Student: The target is an HPt domain-containing protein from Micrococcaceae, possibly just one domain of it. Where does the nanobody sit?

Target: MVNATAPLVCIETLLELEESLGGERHLTRSFVSQYIEMWPQRFDRIYTAIVSGNNADALDSALSLRSSALMVGAAQLGELTNDLIQLLDCRSHPEATRKMASLLSCGNQTVGHLRTLCLCLDKP

Starting nanobody: QVQLVESGGGLVQAGGSLRLSCAASGITLSSQHTGWYRQAPGKERELVAGITPLTGSPYYADSVKGRFTISRDNAKNTVYLQMNSLKPEDTAVYYCAANLFGGEPYDYWGQGTQVTVSS

Computed backbone of the complex, before any changes:
């Protein structure tokens, strides 16, 4: 279900990512920007796998999305993706299809928020 | 009220071509998950082709790859299925579907159009 207590983006996770990249803000911004650019393909791959009945590819793609979401602090997206993974493990495909609608909305809001954070922290 | 209306079906000889159209009202197809499905007598409905939600990329069932092409005209709010090199096994009722992620019911289906391929 919806994780009302998790933030859309956890700023502390982004700060930890920056620290792990040697404190280099431009590397952090580049990493986050790449995440933003990959979101449409990541979502569409999961969607296509589900509607094609390829449960193994759907699961692999969802696991990859969860990993990348956690790295950029996308806590709500990570939780929704975990819910999707559980549905795919149980082969609950109608429920997984409905979860994709929530995933789409959350993912779009997440990348919009990440884009705003990158612009606010970016110094030309 | 969402309405999907298919057209373009008919009788065609093997090797022939048909172009199916699905005109939508009450829903905007450019922001929707759209596709074509088919159902032959005694068989379950199966995916034929679709357009991915975010990148707008076409995808196809293996049985029709290279022969069928899906496209969308956003100005006309219409999705098409160009069917070339038709085979008798393509004989089926073809359905347009949209908003496969929506609320309950989250799937919208047309009434279907019959495609019959004779040898």
């Amino acid at each position: 279900m919806v994780n009302a207590t998790a933030p859309l983006v956890c700023i502390e996770t982004l700060l930890e990512l920056e620290e792990s990249l040697g404190g280099e803000r431009h590397l952090t911004r580049s990493f986050v920007s790449q995440y933003i650019e990959m979101w449409p393909q990541r979502f569409d791959r999961i969607y296509t796998a589900i509607v094609s009945g390829n449960n193994a590819d759907a699961l692999d793609s969802a696991l990859s999305l969860r990993s990348s979401a956690l790295m950029v602090g996308a806590a709500q997206l990570g939780e929704l993706t975990n819910d999707l993974i559980q549905l795919l493990d149980c082969r609950s495909h109608p429920e997984a299809t409905r979860k994709m609608a929530s995933l789409l909305s959350c993912g779009n809001q997440t990348v919009g928020h990440l884009r705003t954070l990158c612009l606010c922290l970016d110094k030309p | 009220q969402v309405q999907l209306v298919e057209s373009g079906g008919g009788l065609v000889q093997a090797g022939g071509s048909l172009r199916l159209s699905c005109a939508a009202s009450g829903i905007t197809l450019s922001s929707q998950h759209t596709g074509w499905y088919r159902q032959a007598p005694g068989k379950e409905r199966e995916l034929v082709a679709g357009i991915t939600p975010l990148t707008g990329s076409p995808y196809y069932a293996d049985s029709v790859k290279g022969r069928f092409t899906i496209s969308r005209d956003n100005a006309k709010n219409t999705v098409y299925l160009q069917m070339n090199s038709l085979k008798p096994e393509d004989t089926a009722v073809y359905y347009c579907a949209a908003n496969l992620f929506g609320g309950e019911p989250y799937d919208y289906w047309g009434q279907g159009t019959q495609v019959t391929v004779s040898s």

Tutor: On a helical surface that includes target F43, D44 and Y47. Numbering is sequential along each chain, not by an antibody scheme. All structures and outcomes here are a model's predictions, plausible but unmeasured.

Student: What does Q32A/L100N do to the binder?

Tutor: It scores above the start and becomes the working design. Position 32 in CDR1 has no stable contact either way, and position 100 in CDR3 loses a glancing one with target Y47. Binder framework residue L47 now meets target S52, but the contacts don't clearly explain the gain.

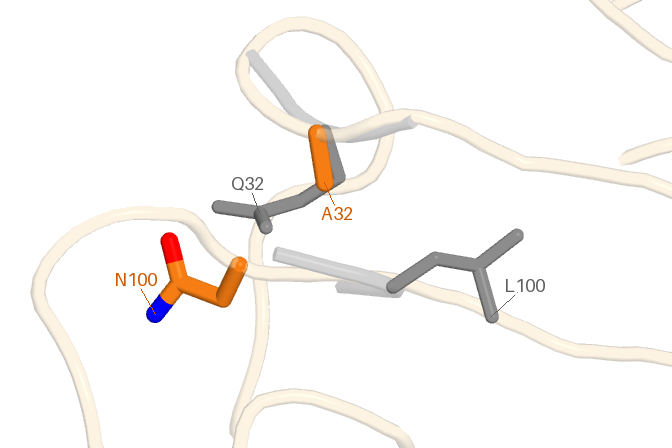
Q32A/L100N, old binder overlaid on the new pose, with old side chains gray, new ones orange and no target residues (otherwise blue) near enough to draw. The close-ups each come from a single predicted structure, whose polar contacts are dashed; a bond that most other predictions lack is treated as absent in the text.

Student: And P53G/L54Y in CDR2?

Tutor: A large predicted loss. Binder P53 rests against target F43 and Y47, and L54 against target P40, F43, D44 and L104. The mutant cannot be placed reliably. A looser loop or an oversized ring could be responsible.

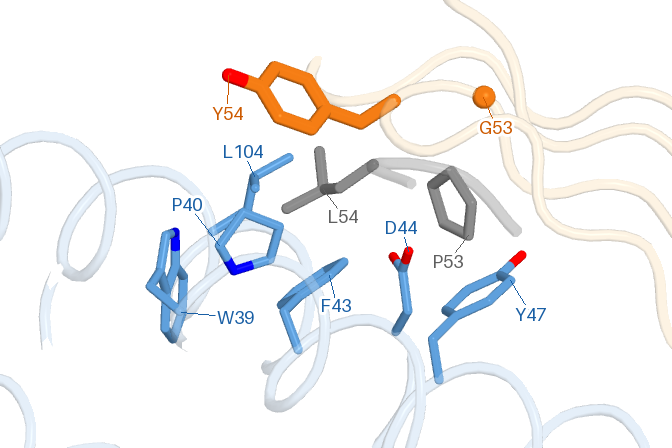
P53G/L54Y overlaid on the earlier pose, with target P40, F43, Y47 and L104.

Student: What about T55K?

Tutor: It ranks far worse. Binder T55 touches target P40 and Q41, and hydrogen-bonds to target D44 through both backbone and side chain. Lysine gives no dependable pose, so a complementary charge apparently cannot replace that short hydroxyl group.

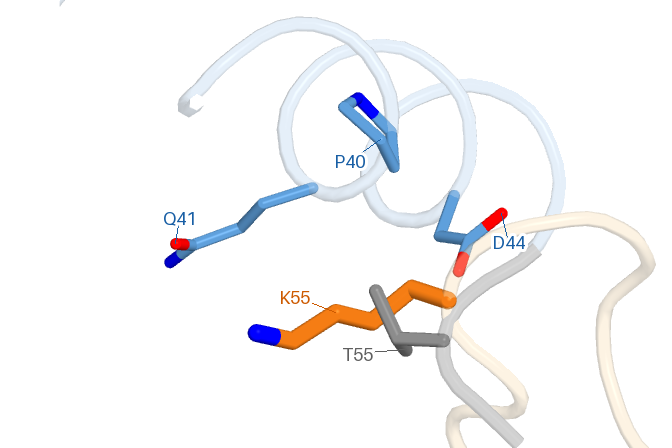
T55K beside target P40, Q41 and D44.

Student: How does P53M/T55P fare?

Tutor: It scores far below the working design, and its placement is uncertain. Proline at 55 has neither the hydroxyl nor the backbone NH to donate to target D44. Methionine may also disturb the packing at 53.

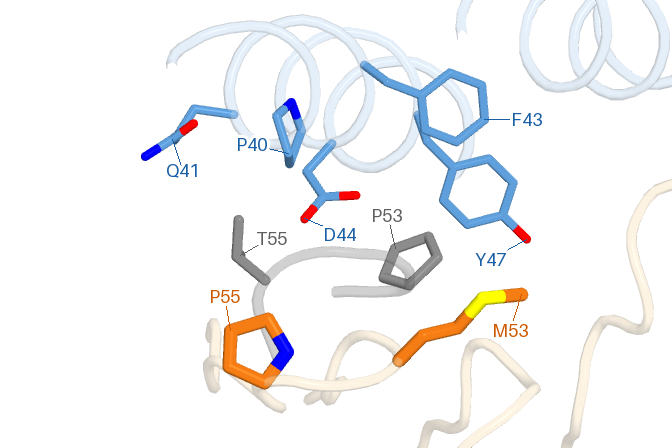
P53M/T55P overlaid on the earlier pose, with target F43, D44 and Y47.

Student: And P53L/G56Y/Y59D?

Tutor: That mutant is inferior by the score. Binder L53 keeps target F43 and Y47 and adds a backbone hydrogen bond to D44, which position 56 still only grazes. Y59D gives up packing against target T48 and V51, a plausible cause, though this mutant doesn't isolate it.

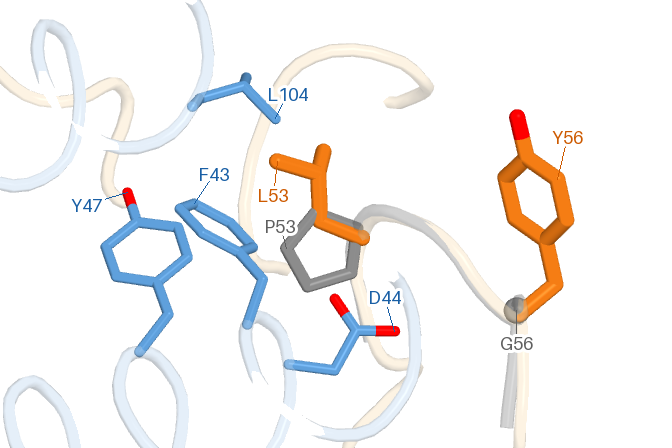
P53L and G56Y with target F43, D44, Y47 and L104.

Student: What happens with T52G?

Tutor: It is predicted to be neutral, so the working design keeps T52. The hydrogen bond from 52 to target D44 disappears, but binder P53 and T55 settle against D44, and binder E104 forms a salt bridge with target R98. These may compensate.

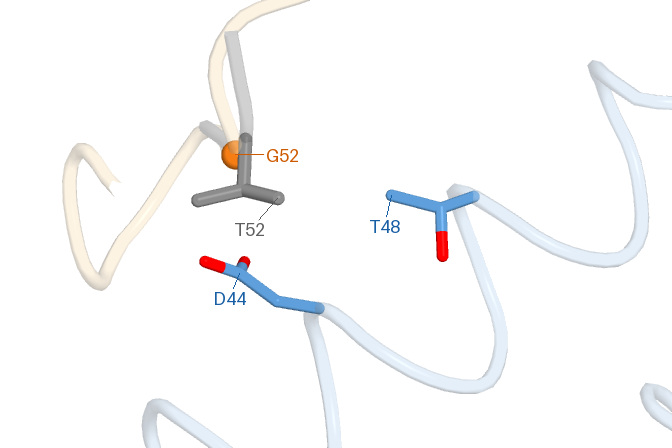
T52G near target D44 and T48.

Student: And T55Y/Y106L?

Tutor: It ranks far worse. Binder Y55 keeps its packing and reaches the backbone of target E37, but of the hydrogen bonds to D44 only the backbone one survives. In CDR3, Y106L trades packing on target A101 for a faint touch of R98. Either loss could matter.

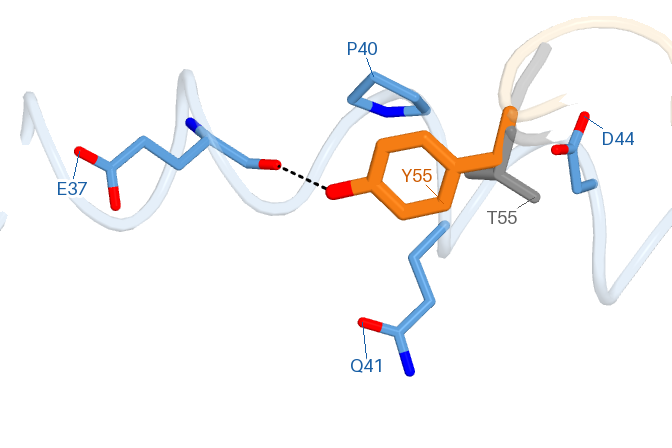
T55Y with target E37, P40, Q41 and D44.

Student: What does T52I do?

Tutor: It is predicted to be strongly deleterious, with no reliable pose. Glycine loses the same hydrogen bond to target D44 without penalty, so isoleucine's greasy bulk beside that carboxylate is the likelier problem.

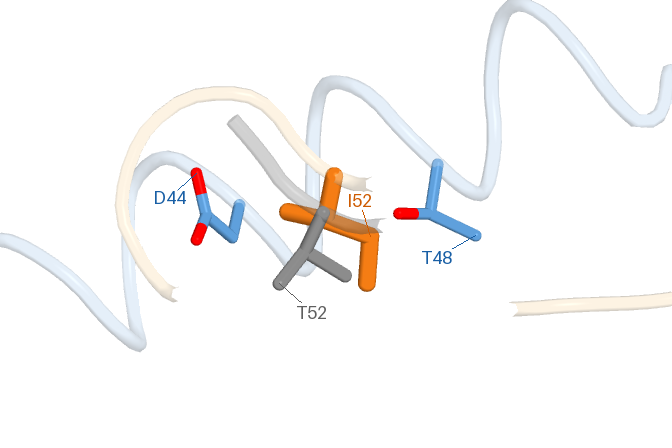
T52I near target D44 and T48.

Student: How about N99A/G103P/P105Y in CDR3?

Tutor: A predicted gain, and all three changes enter the working design. Binder position 99 gives up its hydrogen bond to target Y47. Y105 supplies one instead and lies against target T97 and R98, whereas proline had no lasting contact. Position 103 stays off the target. The tyrosine's reach may explain the gain, but the changes aren't separated.

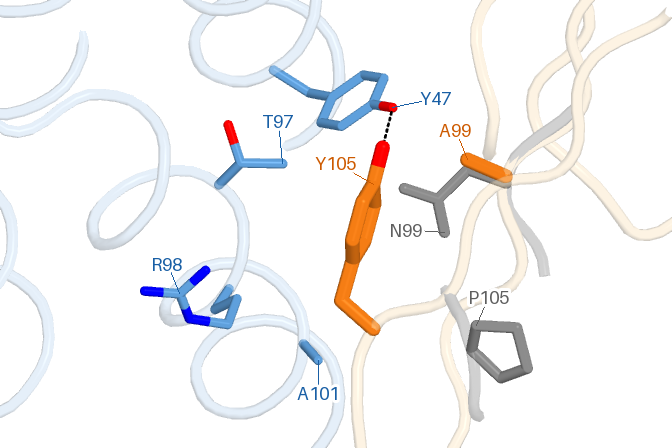
N99A and P105Y, old binder overlaid on the new pose, with target Y47, T97 and R98.

Student: And Y59E/F101L?

Tutor: It scores far below the new working design and has no trustworthy pose. Binder F101 nestles among target F43, Y47, M100, A101 and L104, while Y59 covers target T48 and V51. Leucine may underfill the first patch, and a charge may suit the second poorly.

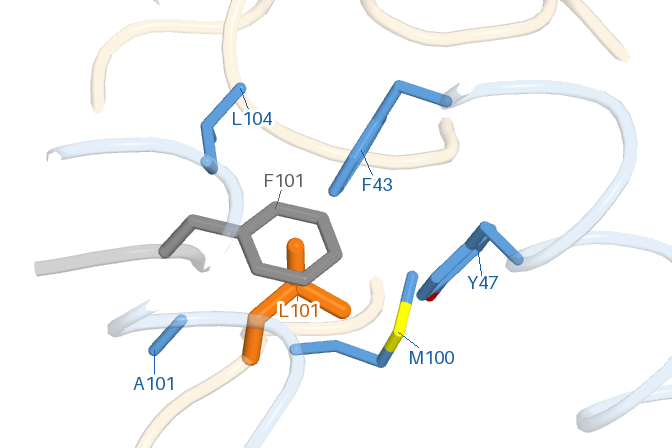
F101L among target F43, Y47, M100, A101 and L104.

Student: What about P53E/F101Y/Y105T?

Tutor: Another large predicted loss, with placement unresolved. The changes at 53 and 101 would bring a charge and a hydroxyl to the nonpolar surface around target F43, and T105 is probably too short to reach target Y47. Any of these could contribute.

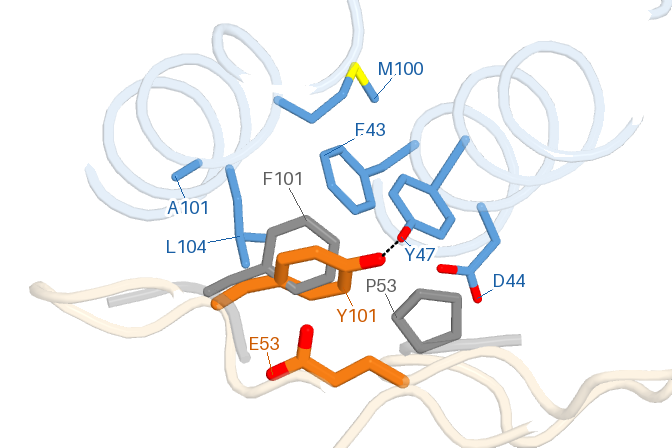
P53E and F101Y with target F43, D44, Y47 and L104.

Student: And T55H?

Tutor: It is far inferior by the score. Without a credible pose the reason is an inference, but histidine's ring probably cannot reproduce threonine's close fit to target D44.

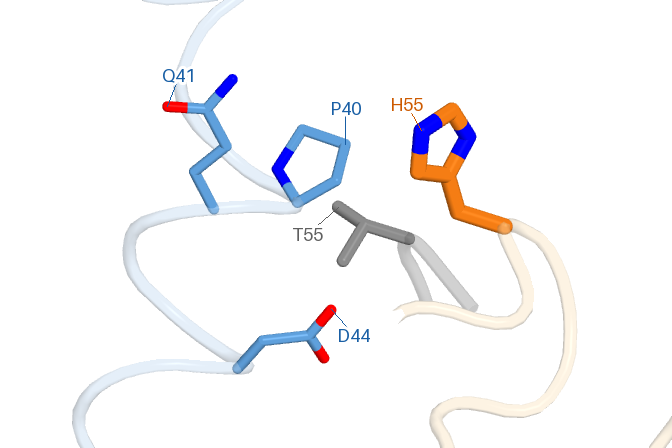
T55H overlaid on the earlier pose, with target P40, Q41 and D44.

Student: How does L54Y/T55G/G56N compare?

Tutor: It ranks far worse and finds no convincing pose. Binder G56 only skims target D44, but L54 and T55 both hydrogen-bond to it and pack nearby. Losing leucine's fit or threonine's hydroxyl could unseat the loop.

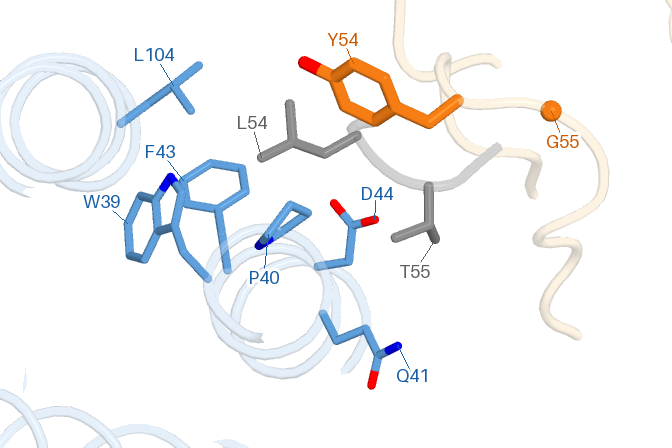
L54Y and T55G overlaid on the earlier pose, with target P40, F43, D44 and L104.

Student: And T52D?

Tutor: The predicted loss is large. The nanobody adopts a different pose, with its D52 against target L63 and salt-bridged to R66. Repulsion from target D44, threonine's former partner, probably drives the move.

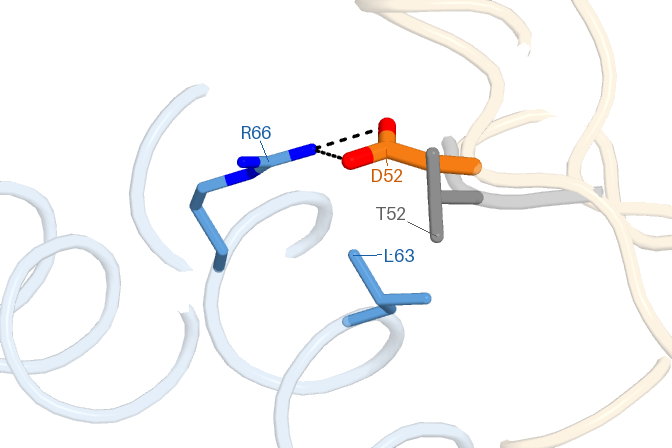
T52D, old binder overlaid on the new pose, with target L63 and R66.

Student: What does H33Q/T55R do?

Tutor: It scores far below the working design. In CDR1, position 33 still touches target Y47 but loses its hydrogen bond there. Binder R55 lies along target P40, Q41 and D44, keeping the backbone hydrogen bond but not the side-chain one, while binder L54 shifts its packing from target D44 to W39. Both lost bonds may count.

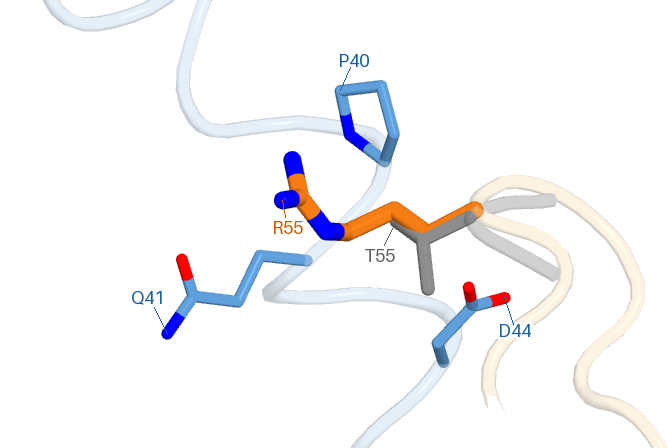
T55R beside target P40, Q41 and D44.

Student: And P53L alone?

Tutor: It is predicted to be beneficial and joins the working design. Proline's packing against target F43 and Y47 gives way to contact with target L104, and leucine's backbone NH, which proline lacks, hydrogen-bonds to target D44. This suggests that the loss with P53L/G56Y/Y59D comes from one or both of the other changes.

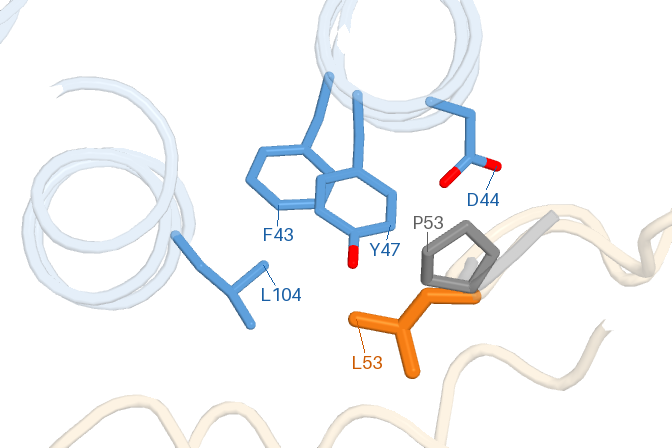
P53L with target F43, D44, Y47 and L104.

Student: Which design is best overall?

Tutor: The one carrying Q32A/P53L/N99A/L100N/G103P/P105Y. It ranks far better than the start, and its interface is confidently predicted.

Final nanobody: QVQLVESGGGLVQAGGSLRLSCAASGITLSSAHTGWYRQAPGKERELVAGITLLTGSPYYADSVKGRFTISRDNAKNTVYLQMNSLKPEDTAVYYCAAANFGPEYYDYWGQGTQVTVSS

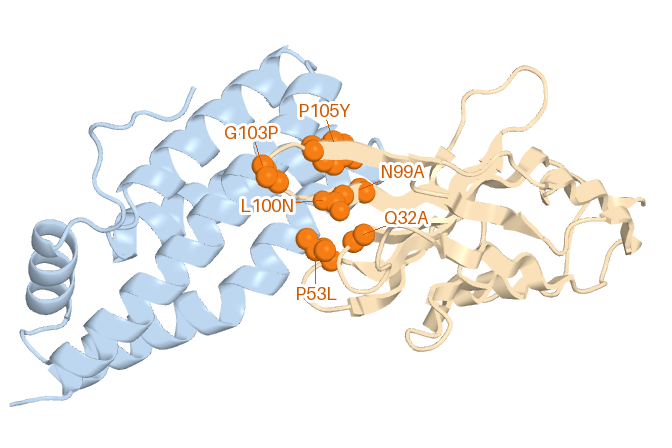
The final complex, target pale blue and binder pale orange, with side chains that differ from the start as orange spheres.

Student: So what does this target want from a binder?

Tutor: The predictions favor a CDR2 that surrounds target D44 with hydrogen-bond donors: the backbone of binder 53 to 55 and the small hydroxyl side chains of T55 and T52, although glycine is tolerated at 52. They favor leucines at binder 53 and 54 and phenylalanine at 101 for the nonpolar patch around target F43 and L104. Binder H33 and Y105 set rings against target Y47, the tyrosine adding a hydrogen bond, while binder Y59 and L47 cover target T48, V51 and S52.

They disfavor replacing binder T55, even with a positive charge, and putting bulk or an acid at 52. Changing binder L54, Y59 or F101 also looks risky, though that evidence comes only from combined changes.